Mutating a minibinder against bacterial sigma-H

The target was the bacterial RNA polymerase sigma-H factor.

Target sequence: MKDFDSIYREFQPKIYRYLSNLINEAEALDLTQAVFLKVSKSLEGFRGEASPATWIYRIATNTAHDHACSALAQQKRSELQLDEDASLDDFPDHGTPGTDSEYIRREMNACIRGVVDQLPEGYRTVLLLSDFEELTNPEIAEILNISIDTVKIRLHRGRTELRKAMESQCSLYHDERNELMCDRKPK

Starting minibinder: MSRREKVVEEVASFMPVDPDDFMVILFVAAALSEYGQDDAALEERRRVKRRVLERLRERRAAQ

Structure prediction before any mutation:
């Protein structure tokens, strides 16, 4: 019980962030609860483990994968995505937008988020574990039950796909016309 | 100029004055797509991210 409370307190924010980026914020809440329910039921099996982080992230990744494969999860995901996007009660910015640079920044940000959402799940997962959660390759390999070499391959391919999509679909760098572009008709 | 410094300059040149971490992390990941994928590369990405944020802070201060 004491071990569960400290595990929950330390890891709940990390798992929520991870699942929010892997799936979306609305589904992440339910999935995080499911993860820690599994953790509470398996705590005795864990006490022999060397790393709570890899164990908990493994449960989180498996839970997200099982959820994403469900027909119900796909329907719920569509509804929750609409809810998050439709209610930007957050300020458009805290400063006065009055320049083309602020508008271009918003367009660039939206394009980049779209590129990440379209990455294959396997590539997106290793990118999130490595670049956002800052886990090591051995930790990621243990989490995903794959070889360290496979982790390295997926990271390389995922980062390459990210770069290609940003350069080709978003035109976020100057093109040969010296324009900062993110056109309204992406594919 | 070092390889790291070139990446820092490239990423910073495309950032707005006050980007969120999501943008910085993704641009660093894209800029380093051809780096090694070992744990030393993870530390290098963290270092590059920190340097980009420092460069952007310096740019704000110069305004």
């Amino acid at each position: 019980m004491k071990d569960f409370d400290s595990i929950y307190r330390e890891f709940q924010p990390k798992i929520y962030r991870y699942l929010s980026n892997l799936i979306n914020e609305a589904e992440a809440l339910d999935l995080t609860q499911a993860v820690f329910l599994k953790v509470s039921k398996s705590l005795e099996g864990f006490r022999g483990e060397a790393s709570p982080a890899t164990w908990i992230y493994r449960i989180a990744t498996n839970t997200a994968h099982d959820h994403a494969c469900s027909a119900l999860a796909q329907q719920k995901r569509s509804e929750l995505q609409l809810d998050e996007d439709a209610s930007l009660d957050d300020f458009p910015d805290h400063g006065t937008p009055g320049t083309d640079s602020e508008y271009i920044r918003r367009e660039m940000n939206a394009c980049i988020r779209g590129v990440v959402d379209q990455l294959p799940e396997g590539y997106r997962t290793v990118l999130l574990l490595s670049d956002f959660e800052e886990l090591t390759n051995p930790e990621i390999a243990e989490i995903l039950n794959i070889s360290i070499d496979t982790v390295k391959i997926r990271l390389h391919r995922g980062r390459t796909e990210l770069r290609k999509a940003m350069e080709s679909q978003c035109s976020l760098y100057h093109d040969e016309r010296n324009e900062l572009m993110c056109d309204r008709k992406p594919k | 100029m070092s390889r790291r410094e070139k990446v820092v300059e490239e990423v910073a040149s495309f950032m707005p004055v006050d980007p969120d971490d999501f943008m910085v992390i993704l641009f660093v990941a894209a800029a380093l797509s051809e780096y090694g994928q070992d744990d030393a590369a993870l530390e290098e990405r963290r270092r590059v991210k920190r340097r980009v944020l420092e460069r952007l802070r310096e740019r704000r201060a110069a305004q």

All structures here were predicted, and every change in binding came from a computational assessment of them, not from measurement.

The first trial made three mutations in the binder: Asp18→Asn, Phe22→Tyr and Leu42→Phe. Predicted affinity was higher, and this variant became the baseline, the design on which further mutations were built. In the binder's second helix, Phe22 had rested against the target's Ile112, Arg113, Val116 and Phe132. Tyrosine, the same ring with a hydroxyl added, kept those partners and also reached Asn21. In the third helix, Leu42 had only grazed the target, whereas the larger phenylalanine lay against the target loop of Glu134, Leu135 and Thr136. Asn18, in a binder loop, just brushed the target's Arg105.

Elsewhere, binder Lys49 gained a hydrogen bond to the backbone of target Asp131, and binder Asp39 lost one to the backbone of target Asn137. Fuller packing by the rings plausibly helped, but the gain could not be assigned to any one mutation.

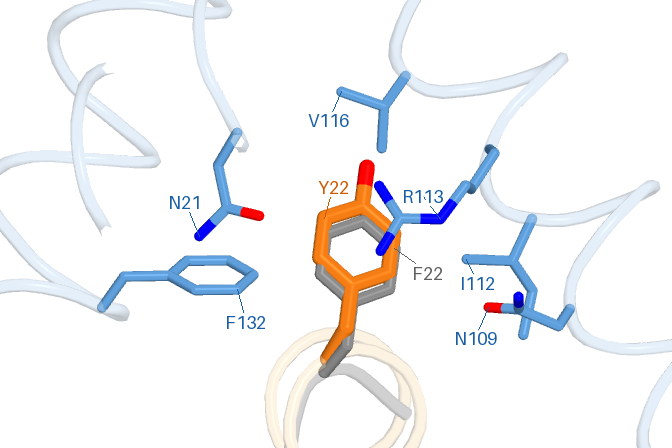
Phe22→Tyr, with the old side chain in gray, the new one in orange, and target residues including Asn21, Ile112, Arg113, Val116 and Phe132 in blue. These views use one predicted model apiece and draw its polar contacts as dashes; the text counts only contacts that most of the models share.

Trial 2 tried Tyr22→Val, which was predicted to weaken binding greatly. The binder could no longer be placed on the target with confidence, so there were no new contacts to read. Valine is short, branches close to the backbone and is less comfortable in a helix. It probably could not cover the surface around the target's Arg113 and Phe132 that both aromatic rings had reached. Tyr22 stayed.

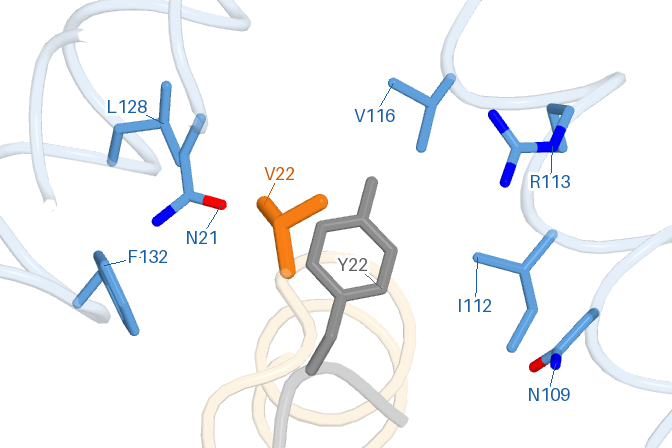
Tyr22→Val, shown with target residues including Asn21, Ile112, Arg113, Val116 and Phe132.

In trial 3, Gln37→Val, in the loop between the binder's second and third helices, came out behind in the prediction. Glutamine had lain against the target's Lys152, Leu155 and His156, hydrogen-bonded to Arg159, and used its backbone to bond to Asn137. Valine made no lasting contact, and the binder shifted. Binder Asp38 found a salt bridge with target Arg159, but binder Leu26 came away from target Ile112 and Val116. A purely nonpolar side chain seemed a poor match for this largely polar patch, and the mutation was dropped.

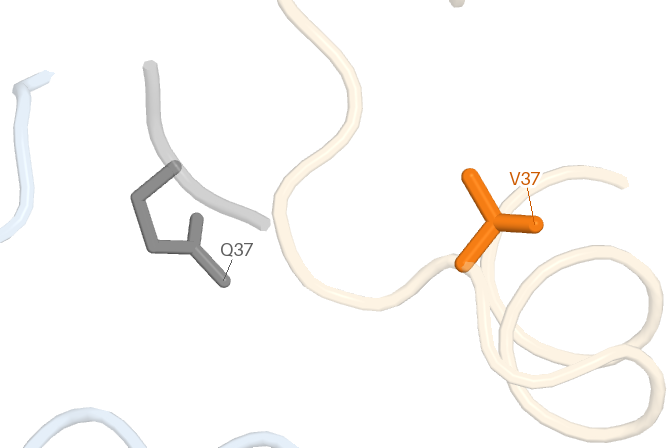
Gln37→Val, with the old binder laid onto the new pose and no target residue near enough to draw.

Trial 4 combined Ile25→Val, Phe42→Tyr and Arg46→Phe. The calculation strongly disfavored the set, and it was discarded. In the baseline, Ile25 on the second helix had touched the target's Asp131 and Phe132, while Phe42 and Arg46 on the third helix both met target Glu134, the arginine through a salt bridge. The variant had no reliable bound arrangement. Removing a positive charge beside an acidic residue was one plausible cost, but the shorter side chain at 25 and the hydroxyl at 42 could also have mattered.

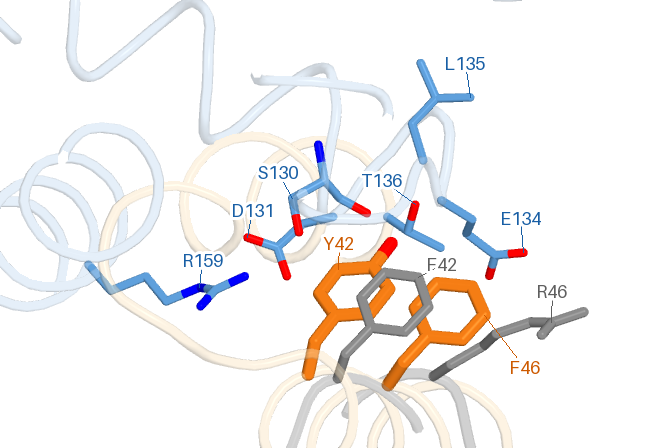
Phe42→Tyr and Arg46→Phe, with the variant laid onto the earlier design's pose near target residues including Asp131, Glu134, Leu135 and Thr136.

Trial 5 paired two loop mutations, Ser33→Ala and Gln37→Thr. Together they were predicted to strengthen binding, and both entered the baseline. Ala33 stayed against the target's Arg159 and Arg163 but gave up serine's hydrogen bond to Arg163. Thr37 kept the backbone hydrogen bond to target Asn137 and the packing against Lys152 and His156, while losing Leu155 and Arg159. Binder Met23 also slipped off target Ile112.

Since contacts were only lost, they did not explain the gain. The comparison with valine was still informative: threonine has nearly the same shape but carries a hydroxyl, and it stayed engaged with the target. That suggested polarity mattered more than length at position 37, although Ala33 may have contributed.

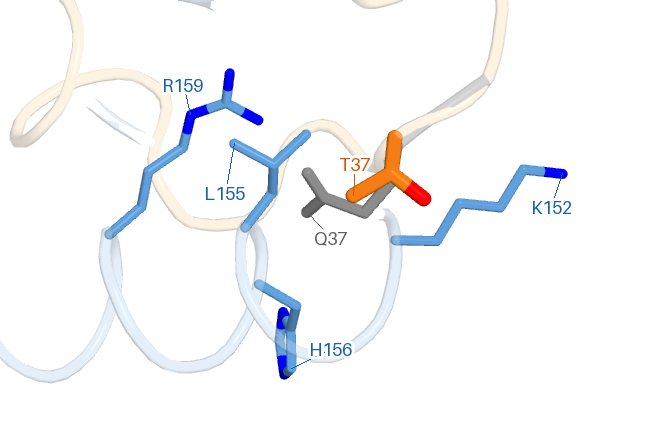
Gln37→Thr beside the target's Lys152, Leu155, His156 and Arg159.

Trial 6 introduced Pro16→Asp and Thr37→Asp, and predicted affinity was far lower. Pro16, in the loop after the binder's first helix, had leaned on target Arg105, and Thr37 had sat by target Lys152. Acidic side chains might look like natural partners for those basic residues, yet no dependable pose emerged. Losing proline's rigidity may have loosened its loop, or aspartate may have paid too much to shed its water at either site. Neither mutation was kept.

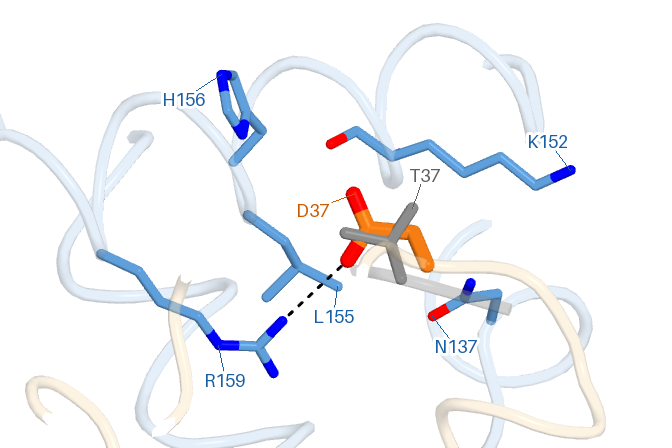
Thr37→Asp with the target's Asn137, Lys152, Leu155, His156 and Arg159.

Trial 7 made the single mutation Pro16→Tyr, which came out far behind in the prediction. The tyrosine left target Arg105 and settled against Glu179 and Met181. Other contacts appeared, with binder Phe14, Val17 and Met23 meeting target Met108, Arg105 and Ile112, respectively. The contacts alone did not account for so large a drop. Proline restricts the backbone, so it may have held the loop in a useful shape that tyrosine could not maintain. The baseline retained Pro16.

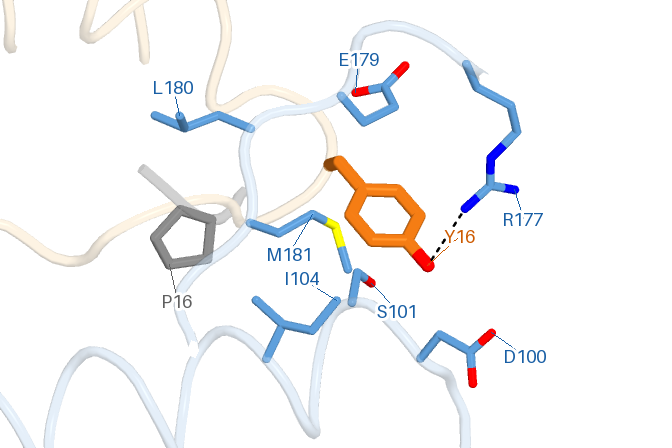
Pro16→Tyr, with the old binder laid onto the new pose and target residues including Ser101, Ile104, Glu179 and Met181.

Ala33→Tyr and Arg46→Lys followed in trial 8. The pair was predicted to weaken binding sharply and was set aside. Tyr33 kept alanine's partners on the target, Arg159 and Arg163, and added Thr160. Lys46 still touched target Glu134 but no longer formed the salt bridge, showing that the same charge need not give the same interaction. Farther off, binder Pro16 lost target Arg105, while binder Met23 regained Ile112. The cost could have come from lysine's shorter reach, from bulk at position 33, or from both.

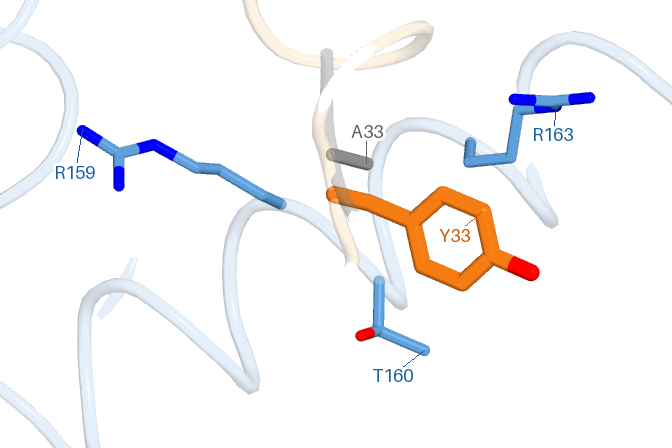
Ala33→Tyr next to the target's Arg159, Thr160 and Arg163.

In trial 9, Gly36→Trp was heavily disfavored by the calculation. The loop glycine had made only glancing contact with target Arg159, yet its replacement left the binder without a convincing placement. Glycine can adopt backbone angles that other residues resist, so the loop may have needed that freedom to present neighboring Thr37. It may also have lacked room for a large side chain. Gly36 remained.

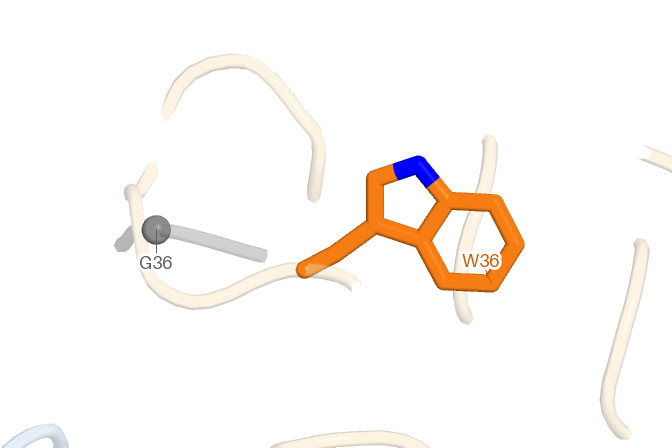
Gly36→Trp, with the variant laid onto the earlier design's pose and no target residue near enough to draw.

Trial 10 brought Leu26→Arg together with Arg46→Asn. Predicted affinity was much lower, and the baseline stood. Leu26, on the binder's second helix, had nestled among the target's Ile112, Val116, Phe132 and Leu162, all hydrophobic. The variant gave no trustworthy pose, but both mutations were chemically suspect. Arginine would have put a charge into that oily pocket, and neutral asparagine could not have kept the salt bridge to target Glu134.

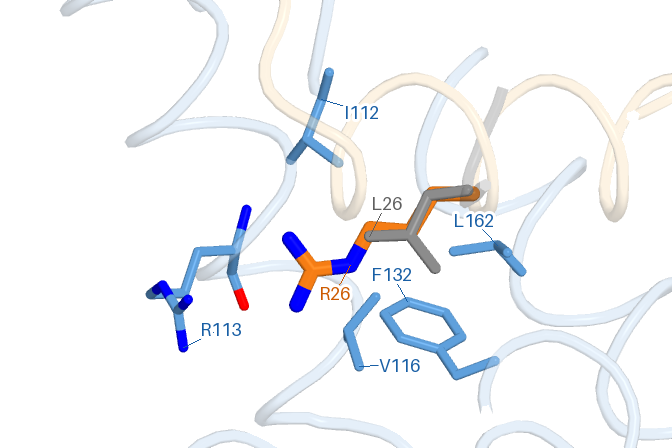
Leu26→Arg with the target's Ile112, Arg113, Val116, Phe132 and Leu162.

Trial 11 tested Leu26→Trp on its own. It came out ahead in the prediction and joined the baseline. Tryptophan preserved leucine's contacts with the target's Ile112, Val116, Phe132 and Leu162 and extended to Leu127 and Leu128. Binder Met23 also returned to target Ile112, and binder Lys49 settled against target Glu134. Here the credit belonged to a single mutation. The likely explanation was that leucine had left part of the hydrophobic pocket empty, and the broad indole ring filled it without bringing in a charge.

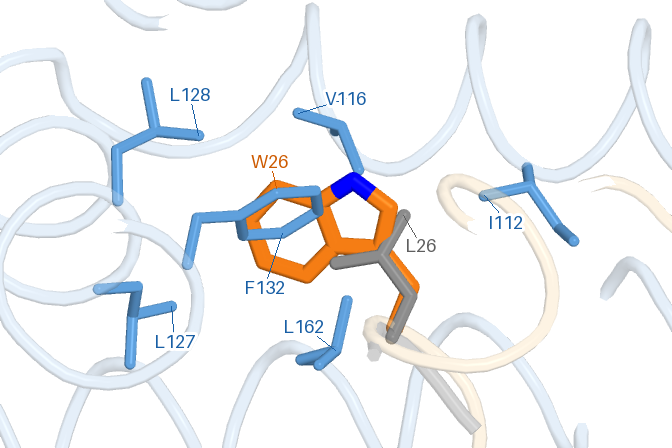
Leu26→Trp among the target's Ile112, Val116, Leu127, Leu128, Phe132 and Leu162.

One helical turn along, trial 12 made Ala30→Val, which was predicted to weaken binding. Valine touched the same target residues as alanine had: Leu162, Arg163 and Met166. Its extra bulk therefore bought no new partner. The site may already have been snug, and valine is also a poorer helix former, so either crowding or helix strain could have been responsible. Ala30 was kept.

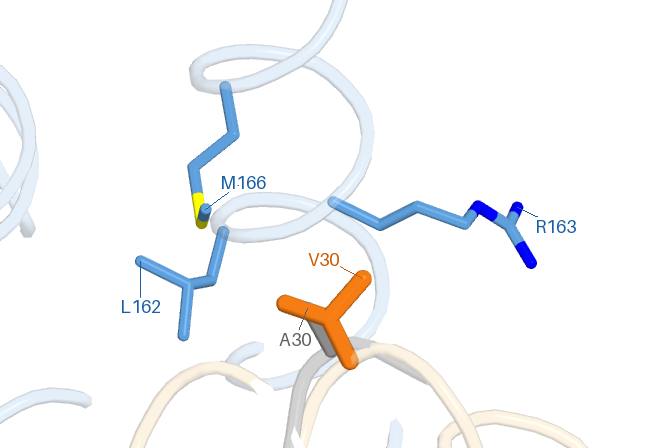
Ala30→Val facing the target's Leu162, Arg163 and Met166.

In trial 13, Glu34→Asp left predicted affinity essentially unchanged. The glutamate, in a binder loop, had only skimmed target Arg163, whereas aspartate formed a salt bridge with it. Binder Tyr22 also recovered a contact with target Ile112. A salt bridge at the edge of an interface often yields little, because both charges are already well served by water, and that may have been the case here. The mutation was not carried forward.

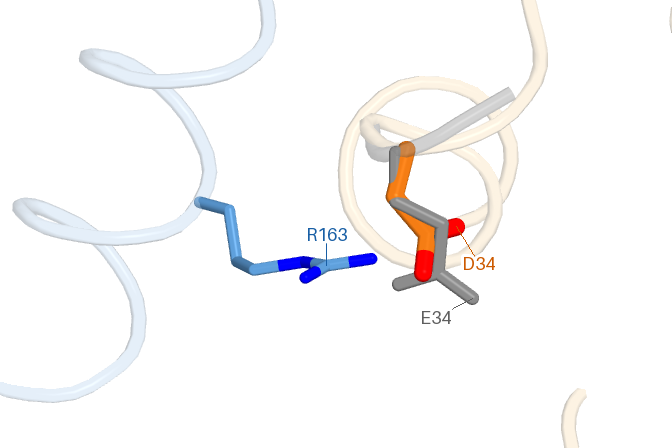
Glu34→Asp beside the target's Arg163.

Trial 14 combined Gly36→Ala with Phe42→Tyr, and the variant fell far behind in the prediction. Ala36 had no steady partner. Tyr42 hydrogen-bonded to the backbone of target Glu134 and still touched Thr136, but lost phenylalanine's packing against Glu134 and Leu135. Binder Arg45 gained a hydrogen bond to target Ser130 and a salt bridge to Asp131, while binder Pro16, Val17 and Tyr22 lost target Arg105, Ser101 and Asn21, respectively.

The new polar bonds apparently did not repay the lost packing or any strain in the loop. Both positions had figured in earlier setbacks, but tyrosine at 42 had never been tested alone, so the blame could not be divided. Neither mutation was adopted.

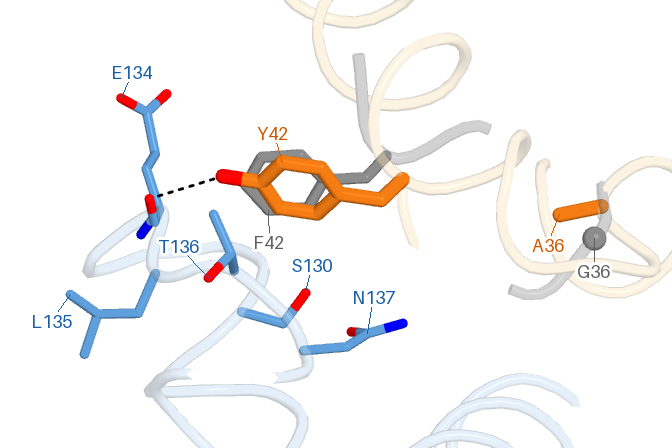
Phe42→Tyr and Gly36→Ala with the target's Ser130, Glu134, Leu135, Thr136 and Asn137.

Trial 15 made Val7→Ile and Ser13→Gly in the binder's first helix, along with Met15→Leu in the following loop. The calculation disfavored them, and the baseline was unchanged. Position 7 made no lasting target contact before or after. Ser13 and Met15 had lightly touched target His174 and Met108, respectively, and their replacements held on to neither. Binder Val17 also lost target Ser101. These small losses may have added up, or glycine may have destabilized the helix.

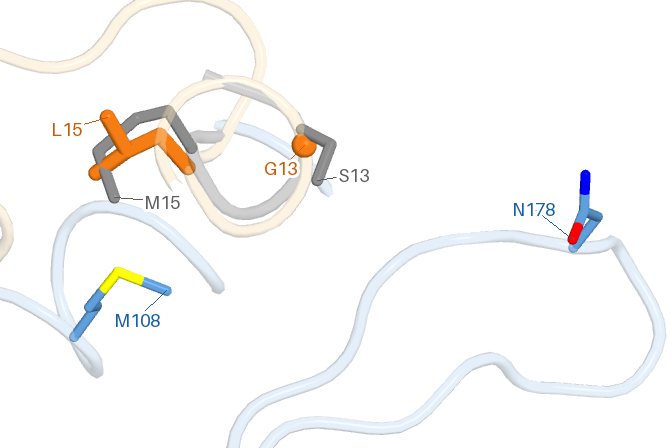
Ser13→Gly and Met15→Leu with the target's Met108 and Asn178.

The best design overall was the one from trial 11, carrying Asp18→Asn, Phe22→Tyr, Leu26→Trp, Ser33→Ala, Gln37→Thr and Leu42→Phe. Its predicted affinity was far higher than that of the starting binder, and its interface was modelled with confidence.

Final sequence: MSRREKVVEEVASFMPVNPDDYMVIWFVAAALAEYGTDDAAFEERRRVKRRVLERLRERRAAQ

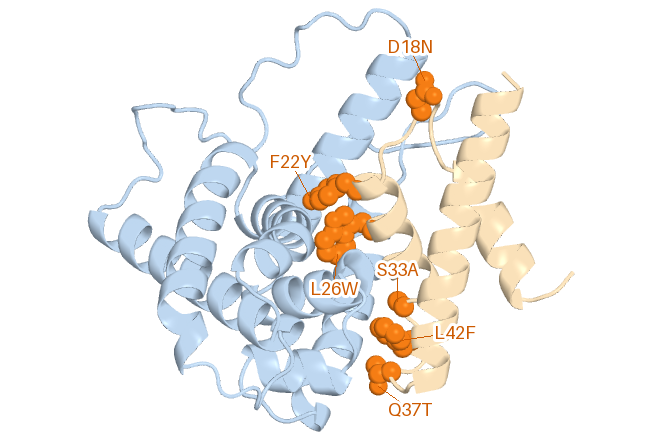
The whole final complex, with the target in pale blue, the binder in pale orange, and side chains that differ from the start as orange spheres.

Against this target, the predictions favored a hydrophobic face on the binder's second helix, with each side chain sized to its site. That meant an aromatic ring at 22 against the target's Arg113 and Phe132, tryptophan at 26 reaching to Leu127 and Leu128, and a small alanine at 30. Binder Met23, Ile25 and Phe27 completed the face. On the third helix, the favored design placed phenylalanine at 42 against the target loop from Glu134 to Thr136, with binder Arg46, Lys49 and Arg50 supplying positive charge around Glu134. In the binder's loops, the predictions preferred proline at 16, glycine at 36, and alanine at 33 together with a neutral, polar threonine at 37.

The calculation disfavored valine at 22, 30 or 37 and large aromatic rings in place of Pro16 or Gly36. With less certainty about the cause, because the mutations came in groups, it also disfavored designs with arginine at 26, aspartate at 16 and 37, tyrosine at 33 or 42, or a replacement for Arg46. Extra salt bridges and hydrogen bonds did not reliably raise predicted affinity, and the clearest gain from one mutation came with fuller packing of the target's hydrophobic pocket.